# Binding a helical surface of a Ferrimonas TIGR02444 family protein

This site on the TIGR02444 family protein from Ferrimonas mixes greasy and charged side chains along its helices. A binder must cover the leucines, methionines and aromatic rings while accommodating the lysine, arginine and glutamates beside them. All structures and outcomes here come from computer prediction rather than experiment.

Target: MQITAEQYWQFSERVWQQHGARQTALELQDQHGLEPNLLLLALLLEQHGQFLEEGQFRLLRDAQAQWCEKMLAPYRQLRRLARNNLPTESYQQMLEVELVMEKRSQQLMLKALNHLRVQSSGDNLTACLRAQDIDPLALPGPMLEQLTHLFRSSEPDLPDTLAG

Starting design, an 86-residue minibinder: MRRDVVDKIFRLLRGLSDDQRRLLIDMLKLAREIGMSKRLRLLIIVAFLRADGGYDDDDDEFDIIFDMVESMSDDEADDFVRELLQ

Backbone model:
């Protein structure tokens, strides 16, 4: 089953509506260097019963690393600095521009994913974190519990005849 | 450069309202003041136009534009930004 850019984006929006999910991802990004889009893809894959190894998640991270380092991260700095220098409606437009750049990051990872062979079982959370040099056991307990909750509350996109 | 891509960007820029054009200029002034590269400023223009244009789902064309801008030198991007903002 192929994941489309629209499915990936819509899934991302649903996850960010869950209580605490965006805050947890931002803390991971700020404190541990996590790329939230890679975490989102790991969740989406697990929802579809698809699993990757740590090395495969590293290939996905690498596919968008230059885009994030050279474009998305500097743009986020611009947006944060602009918060005090532009009217509110101008700041909101900057947030919309940032969403376009986030979609580019997702598209780069999906292109790389199309060349990977998925497995039918595994642990995407652990593999995704380790691919980004994050030891799950070194995370604060509440942060790890929130991440585990996000992965446990996601149901695989398997046939309904299995009554999941 | 792809001429059809350039023509599309100019058409979209000409279609901006006065308020939208003012906003884009303010964003680019701030980007300049904090030292962002010309390539990054060009990418800001492209992303702004996509965001404002109602999210045309022709992702392949914007992927081509993003790839093109990523491959430019800063001098090439500088020339392009000046051409776009005249």
């Amino acid at each position: 089953m192929q994941i489309t850019a629209e499915q990936y984006w819509q899934f991302s929006e649903r996850v960010w509506q869950q209580h605490g999910a965006r805050q947890t991802a931002l803390e991971l990004q700020d404190q541990h260097g996590l790329e939230p889009n890679l975490l989102l893809l790991a969740l989406l894959l697990e929802q579809h019963g698809q699993f990757l190894e740590e090395g495969q998640f590293r290939l996905l991270r690498d596919a968008q690393a230059q885009w994030c380092e050279k474009m998305l991260a500097p743009y986020r700095q611009l947006r944060r600095l602009a918060r005090n220098n532009l009217p509110t409606e101008s700041y909101q437009q900057m947030l919309e521009v940032e969403l376009v750049m986030e979609k580019r990051s997702q598209q780069l990872m999906l292109k790389a994913l199309n060349h990977l062979r998925v497995q039918s079982s595994g642990d995407n959370l652990t593999a995704c974190l380790r691919a980004q040099d994050i030891d799950p056991l070194a995370l604060p307990g509440p942060m790890l519990e929130q991440l585990t909750h996000l992965f446990r509350s996601s149901e695989p996109d398997l046939p309904d005849t299995l009554a999941g | 450069m792809r001429r059809d891509v350039v023509d599309k960007i100019f058409r979209l820029l000409r279609g901006l309202s006065d308020d939208q054009r003012r906003l884009l200029i303010d964003m680019l002034k701030l980007a300049r003041e904090i030292g962002m590269s010309k390539r990054l400023r060009l990418l800001i223009i492209v992303a702004f136009l996509r965001a404002d244009g109602g999210y045309d789902d022709d992702d392949d064309e914007f992927d081509i534009i993003f790839d093109m801008v990523e491959s430019m030198s800063d001098d090439e991007a500088d020339d392009f930004v000046r051409e776009l903002l005249q």

The binder's helix 2 lies along target L78 to M94, helix 3 covers target M71, Y75 and V97, and helix 4 presents acids to target R104. Mutations always refer to the binder, and each design is built on and compared with the current lead, initially this starting design.

## Helix 3 and its neighbours

Following F48->T + A51->Y in helix 3, predicted binding is reduced. Originally, F48 rests on target Q93 and V97, and A51 on target E96. Threonine gives up nonpolar area and tyrosine needs more room, but no reliable pose emerges to show whether either matters.

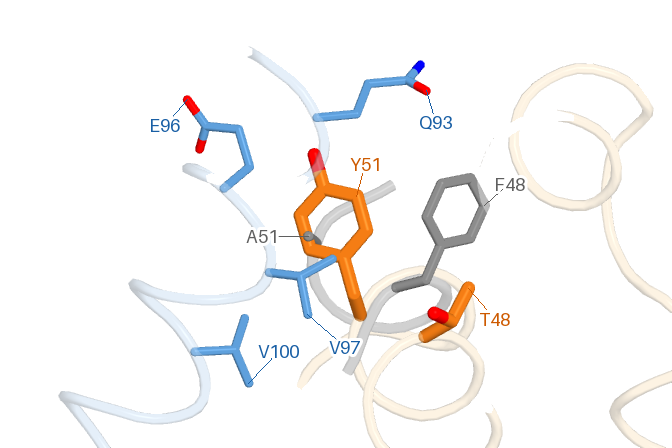
F48->T + A51->Y near target Q93, E96 and V97, with old side chains gray, new ones orange and target residues blue. Here and below, any dashes link polar atoms that lie close in one sampled model; the text goes by what most predictions agree on, which may be fewer bonds.

Following L30->F + A51->V + D59->E, the modelled complex is less stable. L30 in helix 2 normally covers target L78 and A82, while D59 in helix 4 grazes target Q107. All three side chains grow, but with the pose uncertain, none can be singled out.

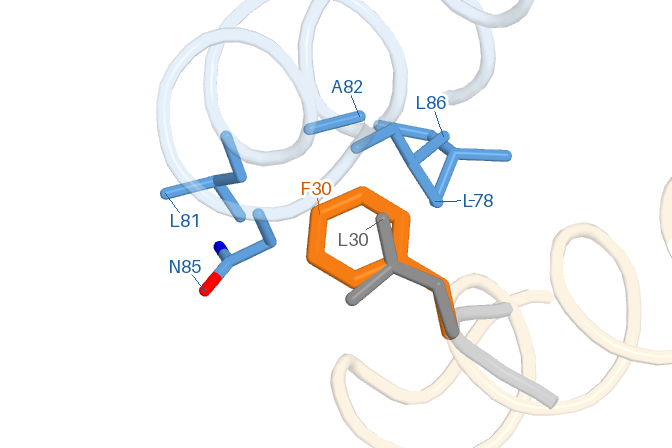
L30->F, overlaid on the earlier pose, near target L78, A82 and L86.

Once A31->S + A51->L + F48->L is introduced, the design becomes a weaker predicted binder. Serine puts a hydroxyl where A31 in helix 2 meets greasy target L78, and helix 3 again loses its ring and enlarges A51. The model cannot place this variant confidently, so any cause is conjecture.

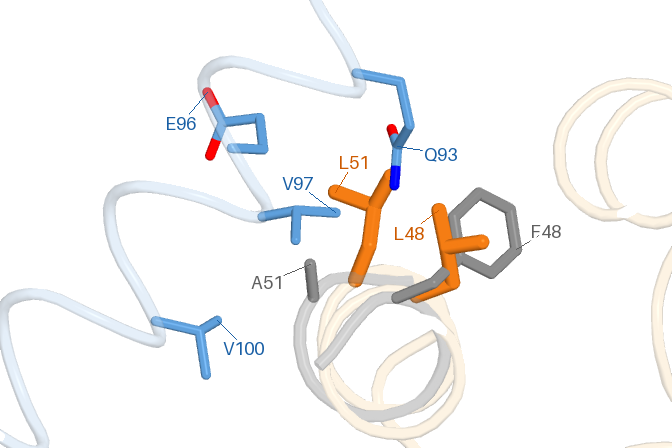
F48->L + A51->L, overlaid on the earlier pose, near target Q93, E96 and V97.

Predicted binding after M36->Y deteriorates. M36, in the loop preceding helix 3, lies on target P74 and L78. A rigid ring may fit there less easily than flexible methionine, though no trustworthy pose confirms it.

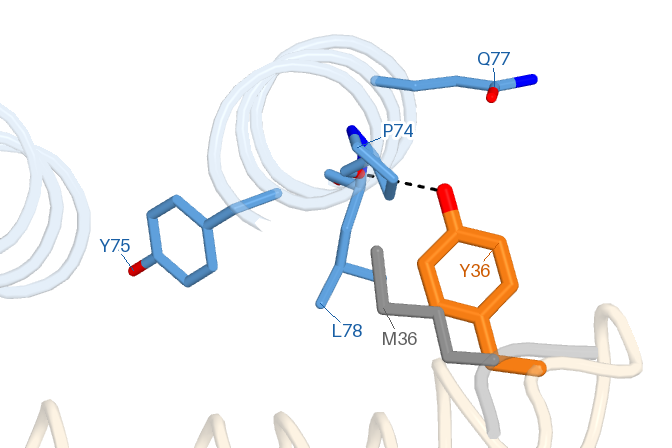
M36->Y beside target P74 and L78.

## Helices 3 and 4

Following D63->R + E70->D in helix 4, computed binding is reduced. Both original acids form salt bridges with target R104, and E70 also touches target W67. Reversing one charge and shortening the other could spoil that pairing, but the new pose is unresolved.

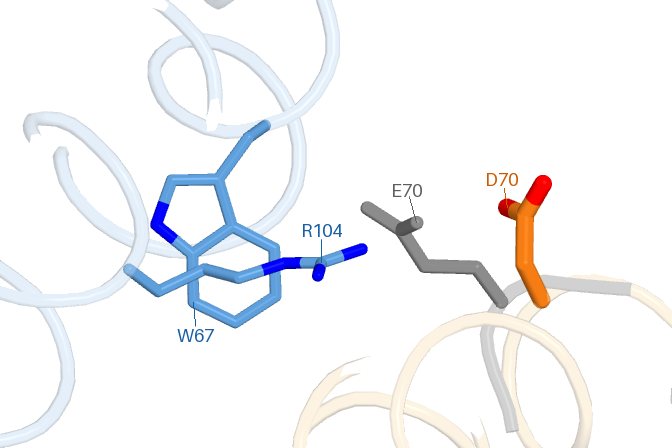
E70->D, overlaid on the earlier pose, near target W67 and R104.

With A47->L + D59->N, the predicted complex is less stable. A47 in helix 3 sits against target V100 and M101, where leucine may be too bulky, while asparagine removes a charge near target Q107. Again there is no dependable pose to consult.

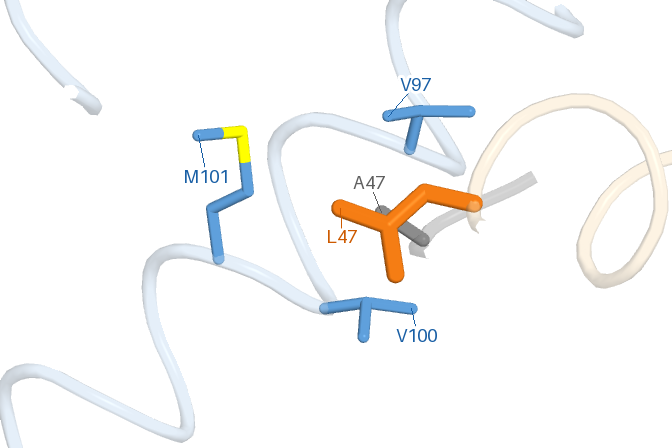
A47->L facing target V97, V100 and M101.

Once L40->R + D63->N is introduced, the design becomes a tighter predicted binder. L40 in helix 3 rested on target M71 and P74; arginine lies against target K70 and hydrogen-bonds to its backbone. N63 trades the salt bridge with target R104 for a hydrogen bond to target Q107. Either could contribute, and both enter the current lead.

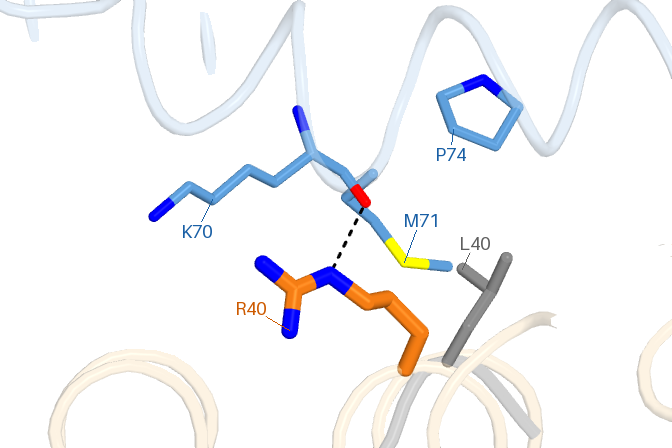
L40->R beside target K70, M71 and P74.

## Helices 2 and 3

Predicted binding after L23->I in helix 2 improves greatly. Isoleucine keeps leucine's contacts with target S90 and Q93 and adds target E89. Elsewhere, binder L30 reaches target L86, although binder D19 approaches the like-charged target E89. Branching nearer the backbone may seat the helix better, and I23 joins the current lead.

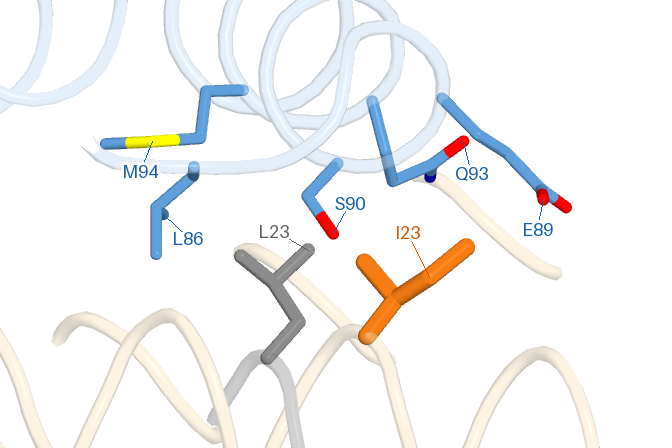
L23->I among target E89, S90 and Q93.

Following D19->F + L43->F + A47->M, predicted binding is sharply reduced. F19 in helix 2 replaces the repulsion with packing against target E89. In helix 3, F43 keeps target M71 but loses target W67, which M47 now reaches. Binder D67 also loses its salt bridge to target R104, suggesting that added bulk displaces neighbouring contacts.

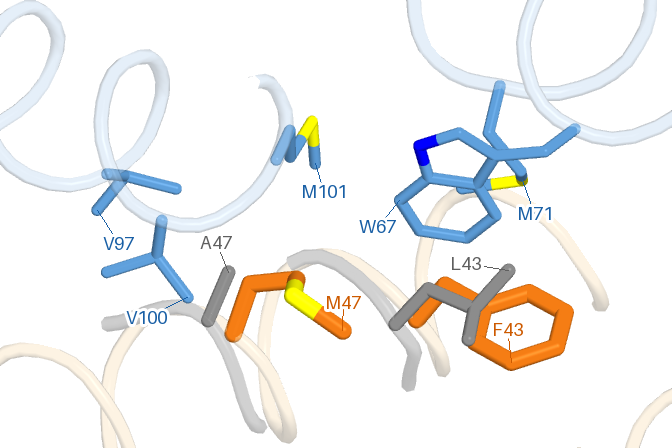
L43->F + A47->M near target W67, M71, V100 and M101.

Following the reversion R40->L, the modelled complex is much less stable. Both side chains cover target M71 and P74 here, but leucine cannot hydrogen-bond to the backbone of target K70, and binder I44 slips off target M71. This isolates arginine's value, which probably comes from pairing a greasy stem with a polar tip.

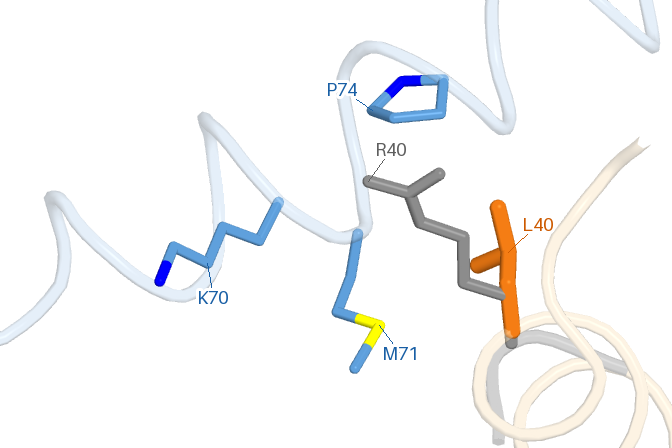
R40->L beside target K70, M71 and P74.

Once D26->Y + M27->V + I44->L is introduced, the design becomes a far weaker predicted binder. In helix 2, Y26 touches target A82 and L86 but forfeits the hydrogen bond to target S90, and V27 loses target Y75. L44 in helix 3 loses target M71, while binder I23 leaves target E89 and Q93. The losses are too widespread to assign to one mutation.

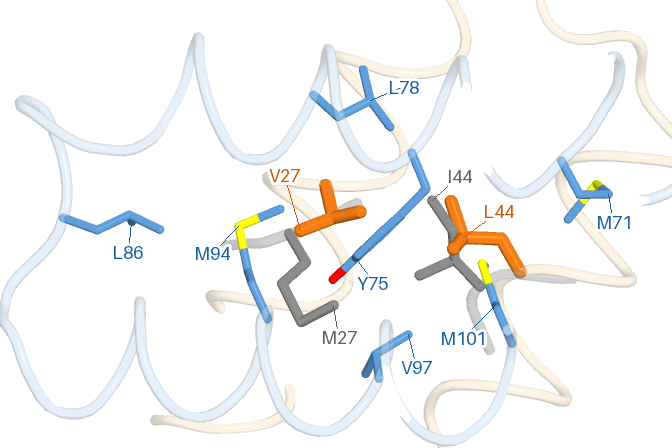
M27->V + I44->L near target M71, Y75 and M94.

Predicted binding after M27->I remains comparable. Like valine, isoleucine keeps target M94 and loses target Y75, so that ring contact appears dispensable. The current lead retains methionine.

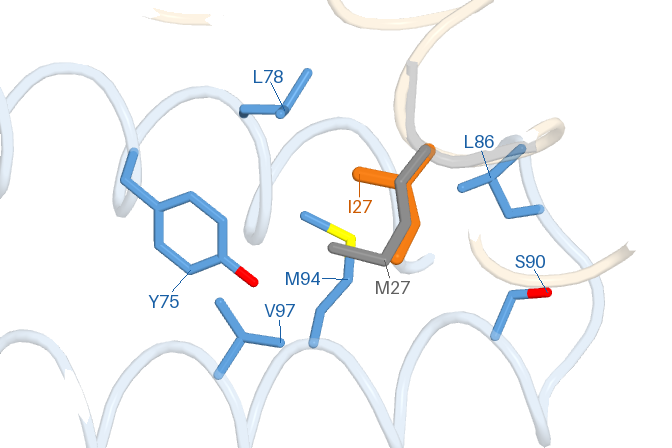
M27->I near target Y75 and M94.

## The edges of the interface

Following L30->M + E70->R, computed binding is greatly reduced. M30 keeps leucine's contacts with target L78, L81, A82 and L86 and adds target N85. R70 turns the salt bridge with target R104 into a meeting of positive charges, and binder N63 loses its hydrogen bond to that arginine. Repulsion is the likelier cause, though it is not tested alone.

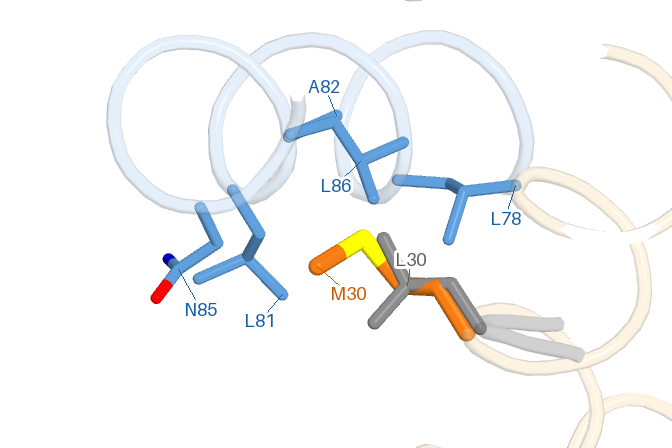
L30->M among target L78, L81, A82, N85 and L86.

With M36->Y, now made in the current lead, the predicted complex is less stable. Tyrosine preserves packing on target P74 and L78 and hydrogen-bonds to the proline's backbone. Binder I34 gains target L81, while binder A47 loses target V100. These contacts do not clearly explain the decline, but they show that an added hydrogen bond guarantees nothing.

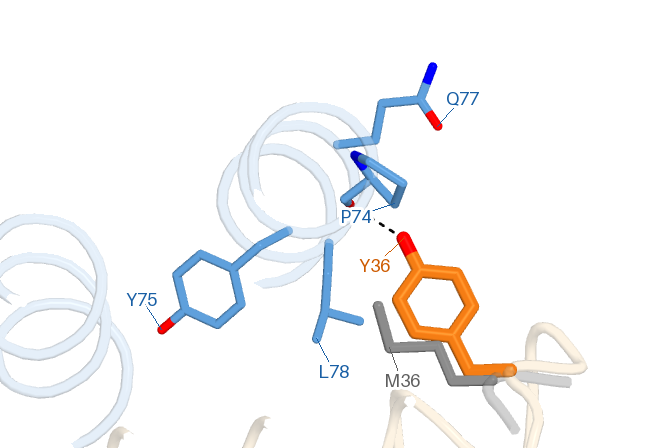
M36->Y near target P74, Y75 and L78.

Once R50->L + Y55->A is introduced, the design is predicted to bind about as tightly as before. R50 in helix 3 leans on target V100, which leucine only brushes, and loop position 55 has no lasting contact either way. Binder F62 now meets target V100, K103 and R104, perhaps compensating. Neither mutation is kept.

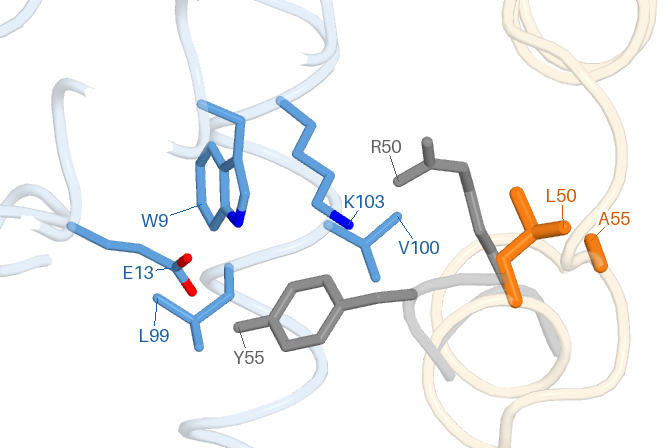
R50->L + Y55->A near target L99, V100 and K103.

Predicted binding after D26->Q + L30->F + E70->M improves. Q26 keeps the hydrogen bond to target S90 and shifts from target L86 to P87, while F30 extends leucine's coverage to target N85. M70 gives up the salt bridge but lies on target W67 and K70 without bringing a positive charge near target R104. The repulsion between binder D19 and target E89 also disappears. All three mutations are kept, and their individual shares are unknown.

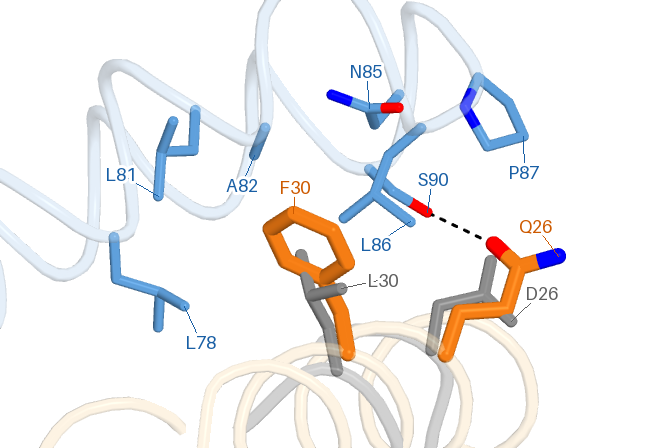
D26->Q + L30->F near target L78, N85, L86, P87 and S90.

## What the target wants

This last design is the best overall, with a confidently modelled interface and predicted binding far above that of the start.

Final design: MRRDVVDKIFRLLRGLSDDQRRILIQMLKFAREIGMSKRRRLLIIVAFLRADGGYDDDDDEFNIIFDMVMSMSDDEADDFVRELLQ

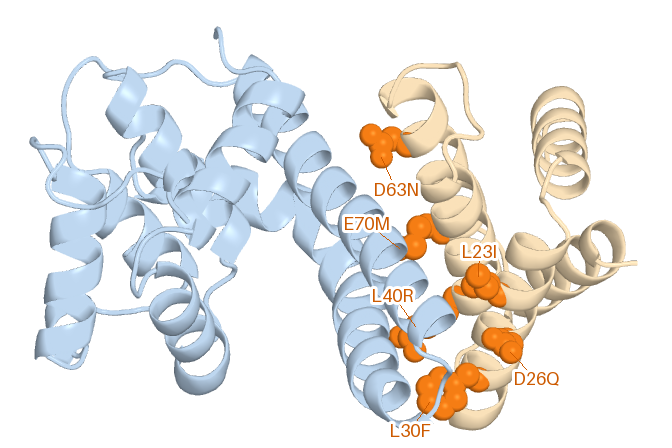
The final complex, with the target pale blue, the binder pale orange and side chains that differ from the start as orange spheres.

The clearest preferences in the predictions are isoleucine at binder position 23, against target E89, S90 and Q93, and arginine at 40, reaching the backbone of target K70. Around these, the predictions favor a nonpolar face: methionine or isoleucine at 27, leucine or, in the final combination, phenylalanine at 30, and the original M36, L43, I44 and F48.

Hydrogen-bonding side chains appear to suit position 26, facing target S90, and position 63, facing target R104 and Q107. Binder D67 retains a salt bridge to target R104, while position 70 can be acidic or nonpolar.

The predictions argue against leucine at 40 and tyrosine at 36. More tentatively, since these mutations occur only in combinations, they disfavor enlarging A47 or A51, shrinking F48, and placing arginine at 63 or 70, opposite target R104.